# Mutating a minibinder against a HigA antidote protein

A phenylalanine juts from a helix of our target, a HigA-family addiction module antidote protein from Paracoccaceae. It shares the binding site with several glutamates, an arginine and stretches of loop.

Target sequence (possibly a single domain): MLQTLNSPTITEALDPVHPGEVLAEEFLAPKGLSAAALARHIGVPANRVSEIVAGRRAITGDTALRLAAAFGTSAEFWMGLQMRWELAVAARRGVGEVGPL

Starting 81-residue minibinder: SSESEWRRRIRLVIYGIPVIEAYGDWAKEQGLEEEIDELKELIDQLKEAPDDEEKKRELANQAIALFREILRKIREKQASQ

In silico complex, binder last:
């Protein structure tokens, strides 16, 4: 079968990425930091970070600002990852037929 | 085994690029435009790669490494400010 112009992109074929996975894999692991150690450093309850890392909790604006300060990213980096994850999950579940007004 | 490791990690890259681009003033201030362009080219090559698992893996690993280098440079610039 030949591929068509509408073949899925690699992004359409992959599971959505929760921002906690990025935090764990690209920020905590390279520094040898646990979720609990990060939570102490940024001044939040330990379960906030551990639940984000597990994919059970959203990154809020407050958390994004604290992560930005700790890691040198913008806060918008974290909020952007969260926004894209929420849109991807909702799109996979579907919203039914909604036409323009 | 680690046969699917690159597939898992490439997700982080693909989801991260649009976020970095949407806040491009931040990335431009860090001097990362060329690396981001190179990363996008690698992703484009991966999308167009033949149905050859080894070739896809090679391209994906290059993209993953470059993405990590971009993140490392961001952290290092913050620490020196």
């Amino acid at each position: 079968m030949l591929q068509t112009l509408n073949s899925p992109t690699i992004t359409e074929a992959l599971d959505p990425v929760h921002p906690g996975e990025v935090l764990a894999e690209e920020f905590l692991a390279p520094k040898g930091l646990s979720a609990a150690a990060l939570a102490r450093h940024i001044g939040v309850p330990a379960n906030r970070v551990s639940e984000i890392v597990a994919g059970r909790r959203a990154i809020t604006g407050d958390t994004a600002l604290r992560l930005a300060a700790a890691f040198g990213t913008s806060a918008e980096f974290w909020m952007g990852l969260q926004m894209r994850w929420e849109l991807a999950v909702a799109a996979r579940r579907g919203v039914g037929e909604v036409g323009p007004l | 085994s680690s046969e699917s490791e690159w597939r898992r990690r490439i997700r982080l890259v693909i989801y991260g690029i649009p976020v970095i681009e949407a806040y491009g003033d931040w990335a431009k201030e860090q001097g990362l435009e060329e690396e981001i362009d190179e990363l996008k080219e690698l992703i484009d090559q991966l999308k167009e790669a033949p149905d050859d698992e080894e070739k896809k893996r090679e391209l994906a690993n290059q993209a993953i490494a470059l993405f990590r280098e971009i993140l490392r440079k961001i952290r290092e610039k913050q620490a020196s400010q």

Every structure and binding change here was predicted by computation, and none was checked by measurement. A script chose the mutations, and each candidate was compared with its parent, the best design up to then.

## G16->A and Q78->P

G16, in the binder's first helix, grazed target L81, while Q78, in its third, rested on target G72. The takeaway for this pair: predicted binding improved, making it the parent.

A16 still only grazed L81 and P78 had no steady contact, but binder Y15 gained packing and hydrogen bonds with target R84. Alanine may have steadied the first helix.

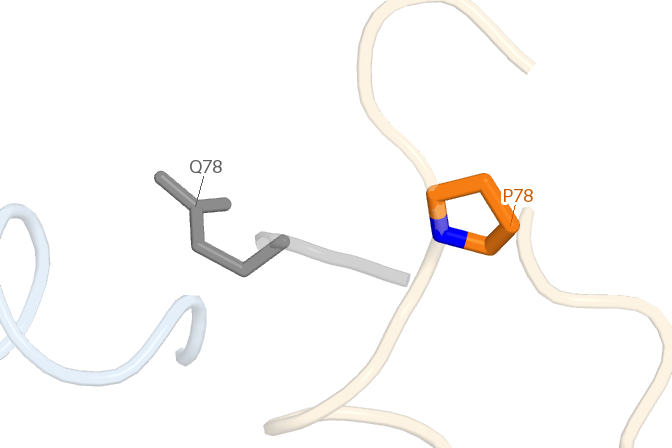
Q78->P, with the old binder overlaid on the new pose, the old side chain gray and the new orange; target residues, blue elsewhere, are too distant to draw. In every panel, a dashed line is a polar contact in that particular model; the description keeps to bonds found in a majority of the models.

## L12->I and W26->F

First-helix L12 lay against target V17, E21, E25 and E26, and loop residue W26 against target S74. Introducing both mutations increased predicted affinity, and they were kept.

I12 traded V17 for target V22, while F26 only brushed target G72. Branched isoleucine may fit this patch better, though neither mutation was tried alone.

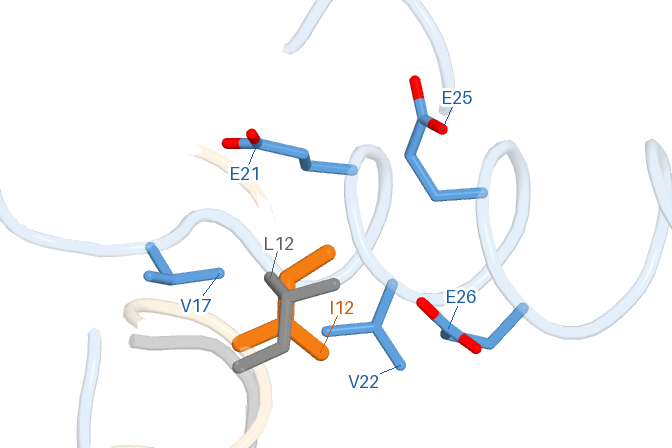
L12->I with target V17, E21, V22, E25 and E26.

## I74->V

Third-helix I74 sat against target T73. With this lone mutation, modelled affinity rose, and V74 was carried forward.

Valine made only glancing contact with target F71, G72 and T73. The contacts do not explain the gain, though a shorter side chain might crowd that stretch less.

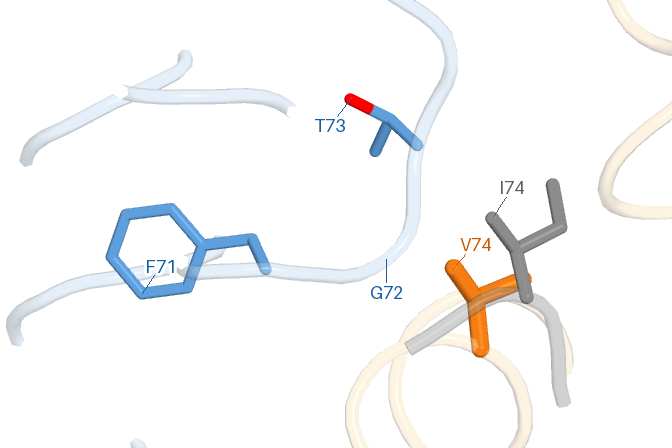
I74->V with target F71, G72 and T73.

## P18->W and L71->F

First-helix P18 leaned on target R84, and third-helix L71 on target E26 and F27. The takeaway here: predicted binding deteriorated, so the parent stayed.

W18 reached target T11 as well as R84, and the new F71 swapped E26 for target F77. Binder Y15 lost its backbone hydrogen bond to R84, so the added bulk may have disturbed its neighbours.

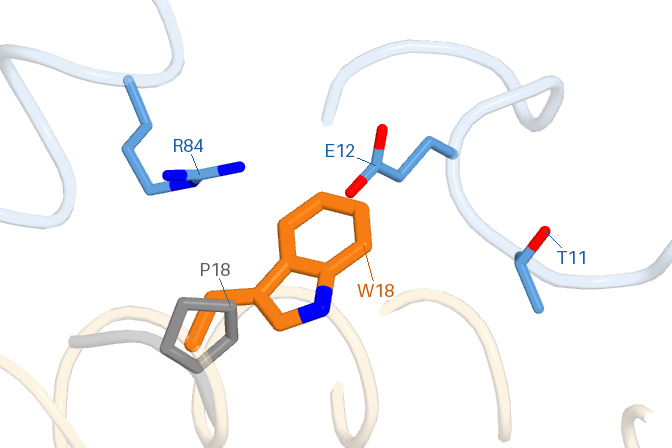
P18->W with target T11, E12 and R84.

## Y23->N and E53->Y

First-helix Y23 touched target E76 and G80, its backbone bonding to target S74. Third-helix E53 hydrogen-bonded to target S7. Introducing the pair decreased predicted affinity, and it was dropped.

N23 kept only E76, and Y53 found no steady partner. Losing either the ring's coverage or the hydrogen bonds could account for this.

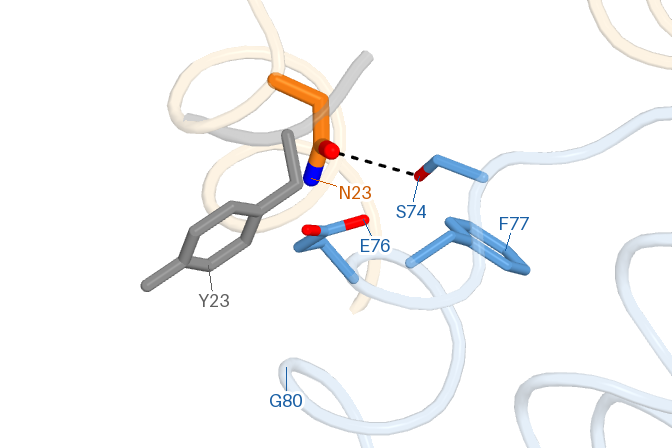
Y23->N with target S74, E76, F77 and G80.

## Y15->K and R68->Y

First-helix Y15 lay across target P16, V17 and R84, with a backbone bond to R84. Third-helix R68 formed a salt bridge with target E26. Once both were changed, modelled affinity fell steeply, and the parent stood.

No reliable bound arrangement emerged. Plausibly, lysine brought positive charge too near R84, or the lost salt bridge mattered.

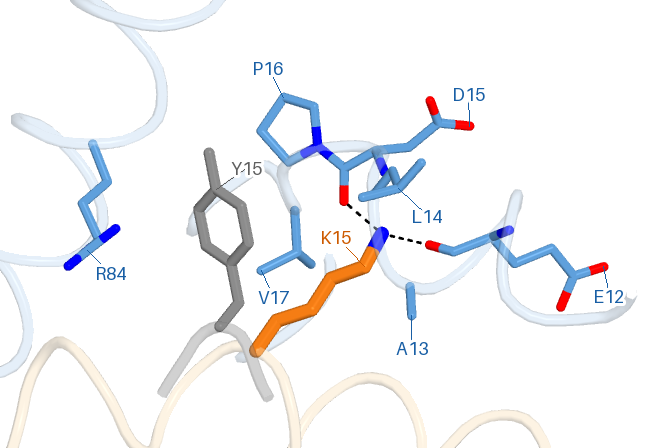
Y15->K with nearby target residues including P16, V17 and R84.

## F26->I and F67->Y

The binder's F26 now nestled against target T73, S74 and F77, and third-helix F67 against target E26. The takeaway for these mutations: predicted binding deteriorated badly, and both were discarded.

The complex could not be modelled with confidence. The loop may need a flat ring, or position 67 may lack room for a hydroxyl.

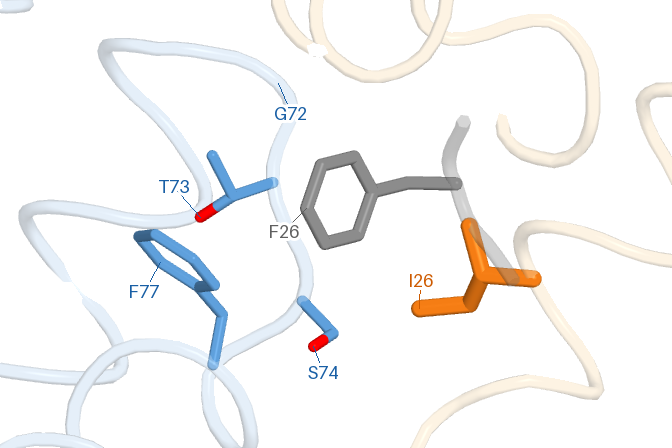
F26->I with target G72, T73, S74 and F77.

## Y15->A and P18->E

Binder Y15 covered target P16, V17 and R84, and P18 also touched R84. Introducing this pair increased predicted affinity, giving a new parent.

A15 retained only V17, E18 formed a salt bridge with R84, and binder A16 settled onto target F77. Charge pairing probably suited the arginine, and the tyrosine was dispensable in this combination.

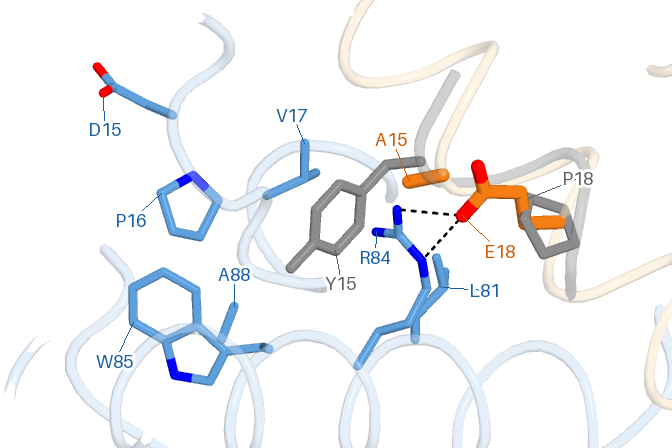
Y15->A and P18->E with target residues including P16, V17, L81 and R84.

## R75->I and P78->A

Third-helix R75 bonded to the backbone of target E26 and lay against target F27 and K31, a like charge. P78 had no steady contact. With both replaced, modelled affinity rose, and the pair was retained.

I75 met target F27 and F71, while A78 skimmed F71 and G72. Trading charge repulsion for hydrophobic packing may have helped, as may removing a helical proline.

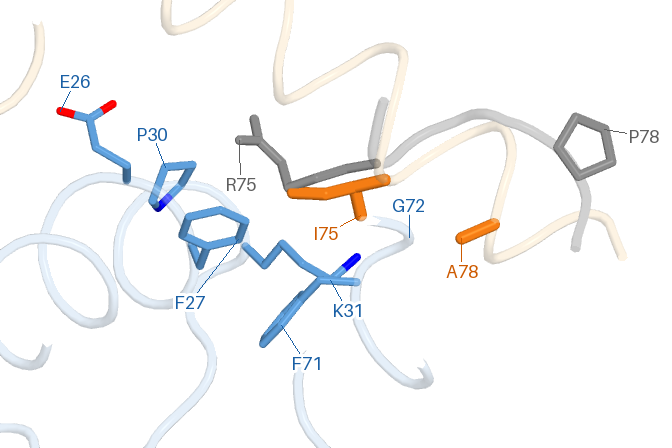
R75->I and P78->A with target residues including E26, F27, K31, F71 and G72.

## Y23->Q and K56->E

Binder Y23 now rested on target G80 and M83, and third-helix K56 on target N6. The takeaway for this candidate: predicted binding worsened, and it was set aside.

Q23 hydrogen-bonded to target S74 and E76, and E56 grazed target I10. Binder F26 lost its packing against target T73, S74 and F77, which the new bonds apparently could not offset.

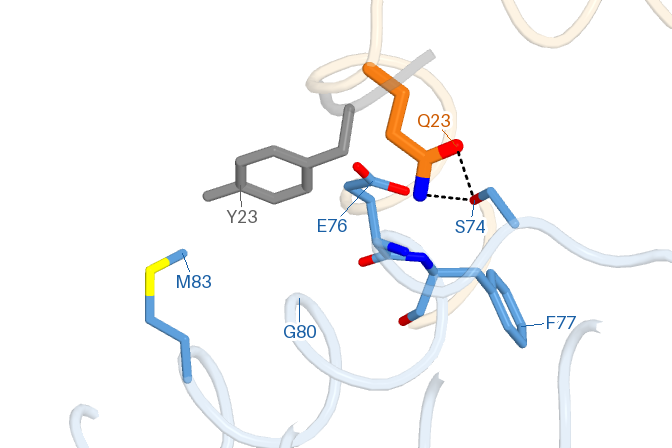
Y23->Q with target S74, E76, F77, G80 and M83.

## Y23->F and D51->E

Binder Y23 again started on target G80 and M83, while loop residue D51 brushed target N6. Introducing these mutations left predicted affinity about the same, so the parent remained.

F23 kept both contacts, and E51 had no steady partner. Alongside the asparagine and glutamine results, this suggested that the ring mattered more than its hydroxyl.

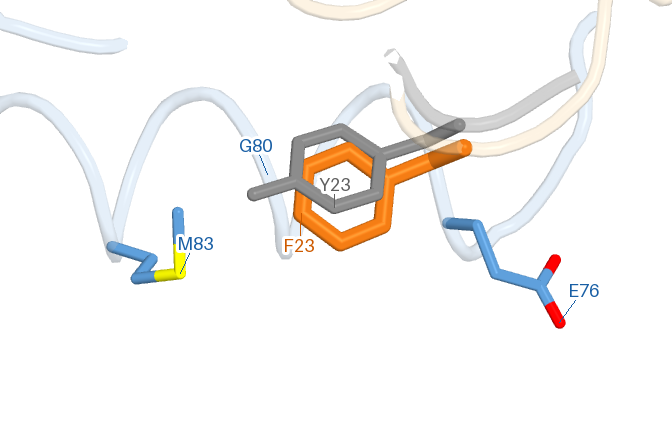
Y23->F with target E76, G80 and M83.

## R11->L and L71->F

First-helix R11 touched target L14, D15 and V17, bonded to the D15 and P16 backbone, and paired with E21. Binder L71 touched target E26 and F27. With these swaps, modelled affinity fell, and neither was kept.

L11 merely grazed V17, and binder F71 met target F27 and F77. Binder R8 took over bonds to D15 and P16 but released target E25. Leucine cannot supply arginine's polar network, though the phenylalanine may share the blame.

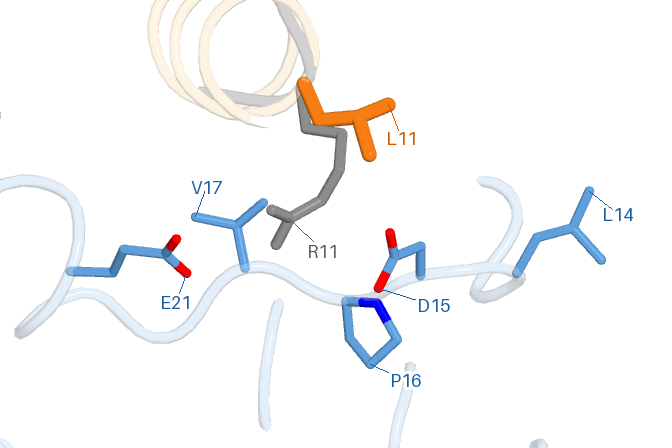
R11->L with target L14, D15, P16, V17 and E21.

## R68->H and L71->F

Binder R68 held target E26 by a salt bridge and target E25 by its backbone, beside L71 on target E26 and F27. The takeaway for this combination: predicted binding deteriorated sharply, leaving the parent in place.

H68 managed a hydrogen bond to E26, and binder F71 again met target F27 and F77. Both candidates that replaced R68 fared very poorly, hinting that its charge and reach mattered.

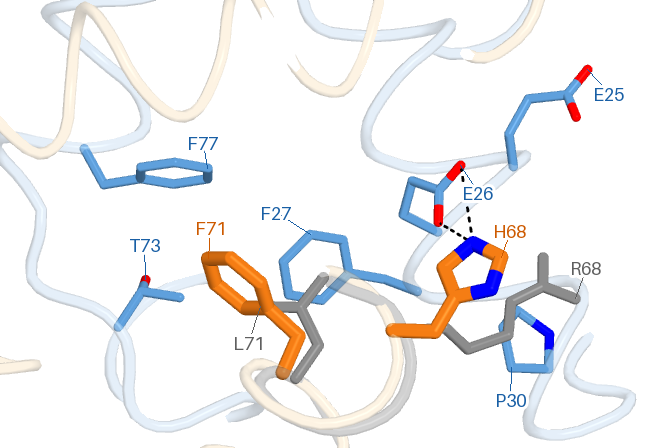
R68->H and L71->F with target residues including E25, E26, F27 and F77.

## K56->R and L71->V

Binder K56 lay on target N6, and L71 on target E26 and F27. Introducing the two mutations increased predicted affinity, and this became the parent.

R56 only skimmed N6, and V71 kept just F27. The binder's F26 gained contact with target F27, and both it and binder D25 made backbone hydrogen bonds to target S74. The smaller valine may have made room for the loop.

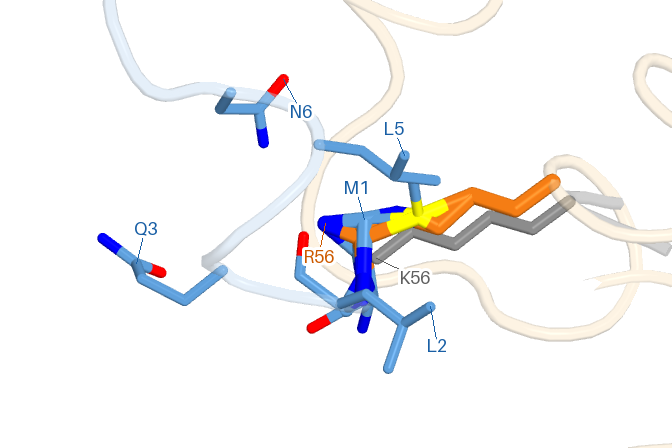
K56->R with target M1, L2, Q3, L5 and N6.

## A16->I and V71->F

Binder A16 sat on target F77, and V71 on target F27. With both enlarged, modelled affinity fell, and the parent was retained.

I16 reached target V22, E26 and F77, and binder F71 touched target E26 and F27. However, the binder shifted, losing its R8 salt bridge to target E21 and its D25 bond to target S74. The interface was probably overfilled.

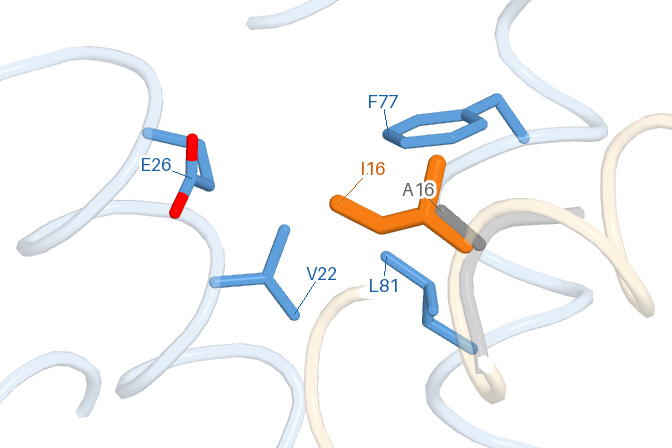
A16->I with target V22, E26, F77 and L81.

## I14->E and E53->D

First-helix I14 lightly touched target L14, and binder E53 no longer had a steady contact. The takeaway for this pair: predicted binding deteriorated, and it was rejected.

Neither new residue held the target. The binder moved, and its R11 lost bonds to target P16 and E21. Perhaps E14 competed for that arginine, but the contacts leave the cause open.

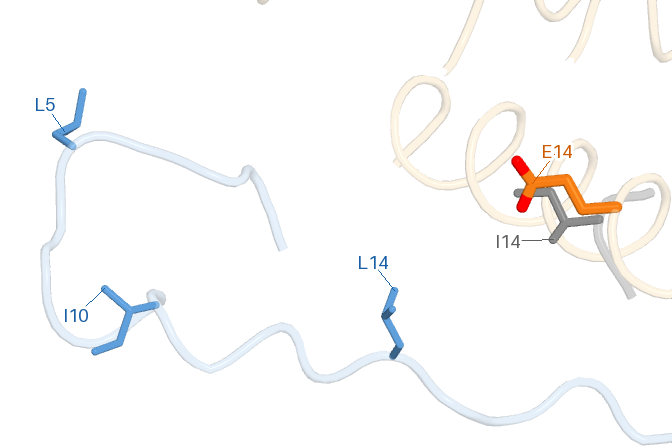
I14->E with target L5, I10 and L14.

## The overall best

The candidate made by K56->R and L71->V was best overall, with a confidently modelled interface and far better predicted binding than the start.

Final sequence: SSESEWRRRIRIVIAAIEVIEAYGDFAKEQGLEEEIDELKELIDQLKEAPDDEEKRRELANQAIALFREIVRKVIEKAASQ

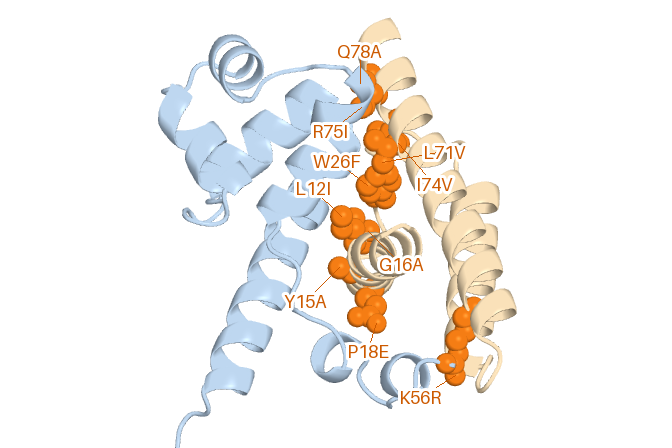
The final complex, target pale blue and binder pale orange, with side chains that differ from the start as orange spheres.

## What this target wants

Most mutations came in pairs, so individual preferences are inferences. The predictions favor arginines at binder positions 8, 9 and 11, facing target E21, E25 and E26, with R11 also gripping the backbone of target D15 and P16. They also favor keeping R68, despite its lack of a steady contact in the final model, and placing glutamate at 18 opposite target R84.

Around target F77, they favor compact hydrophobic residues (binder A16, V19 and I20) and a phenylalanine at 26, whose backbone pairs with target S74. Binder position 23 suits an aromatic ring over target G80 and M83. Binder A15, I12, F67, V71, V74 and I75 complete the nonpolar surface.

The predictions discourage small polar residues at binder position 23, positive charge near target K31 or R84, and extra bulk at positions 16, 18 and especially 71, where every candidate carrying phenylalanine lost ground.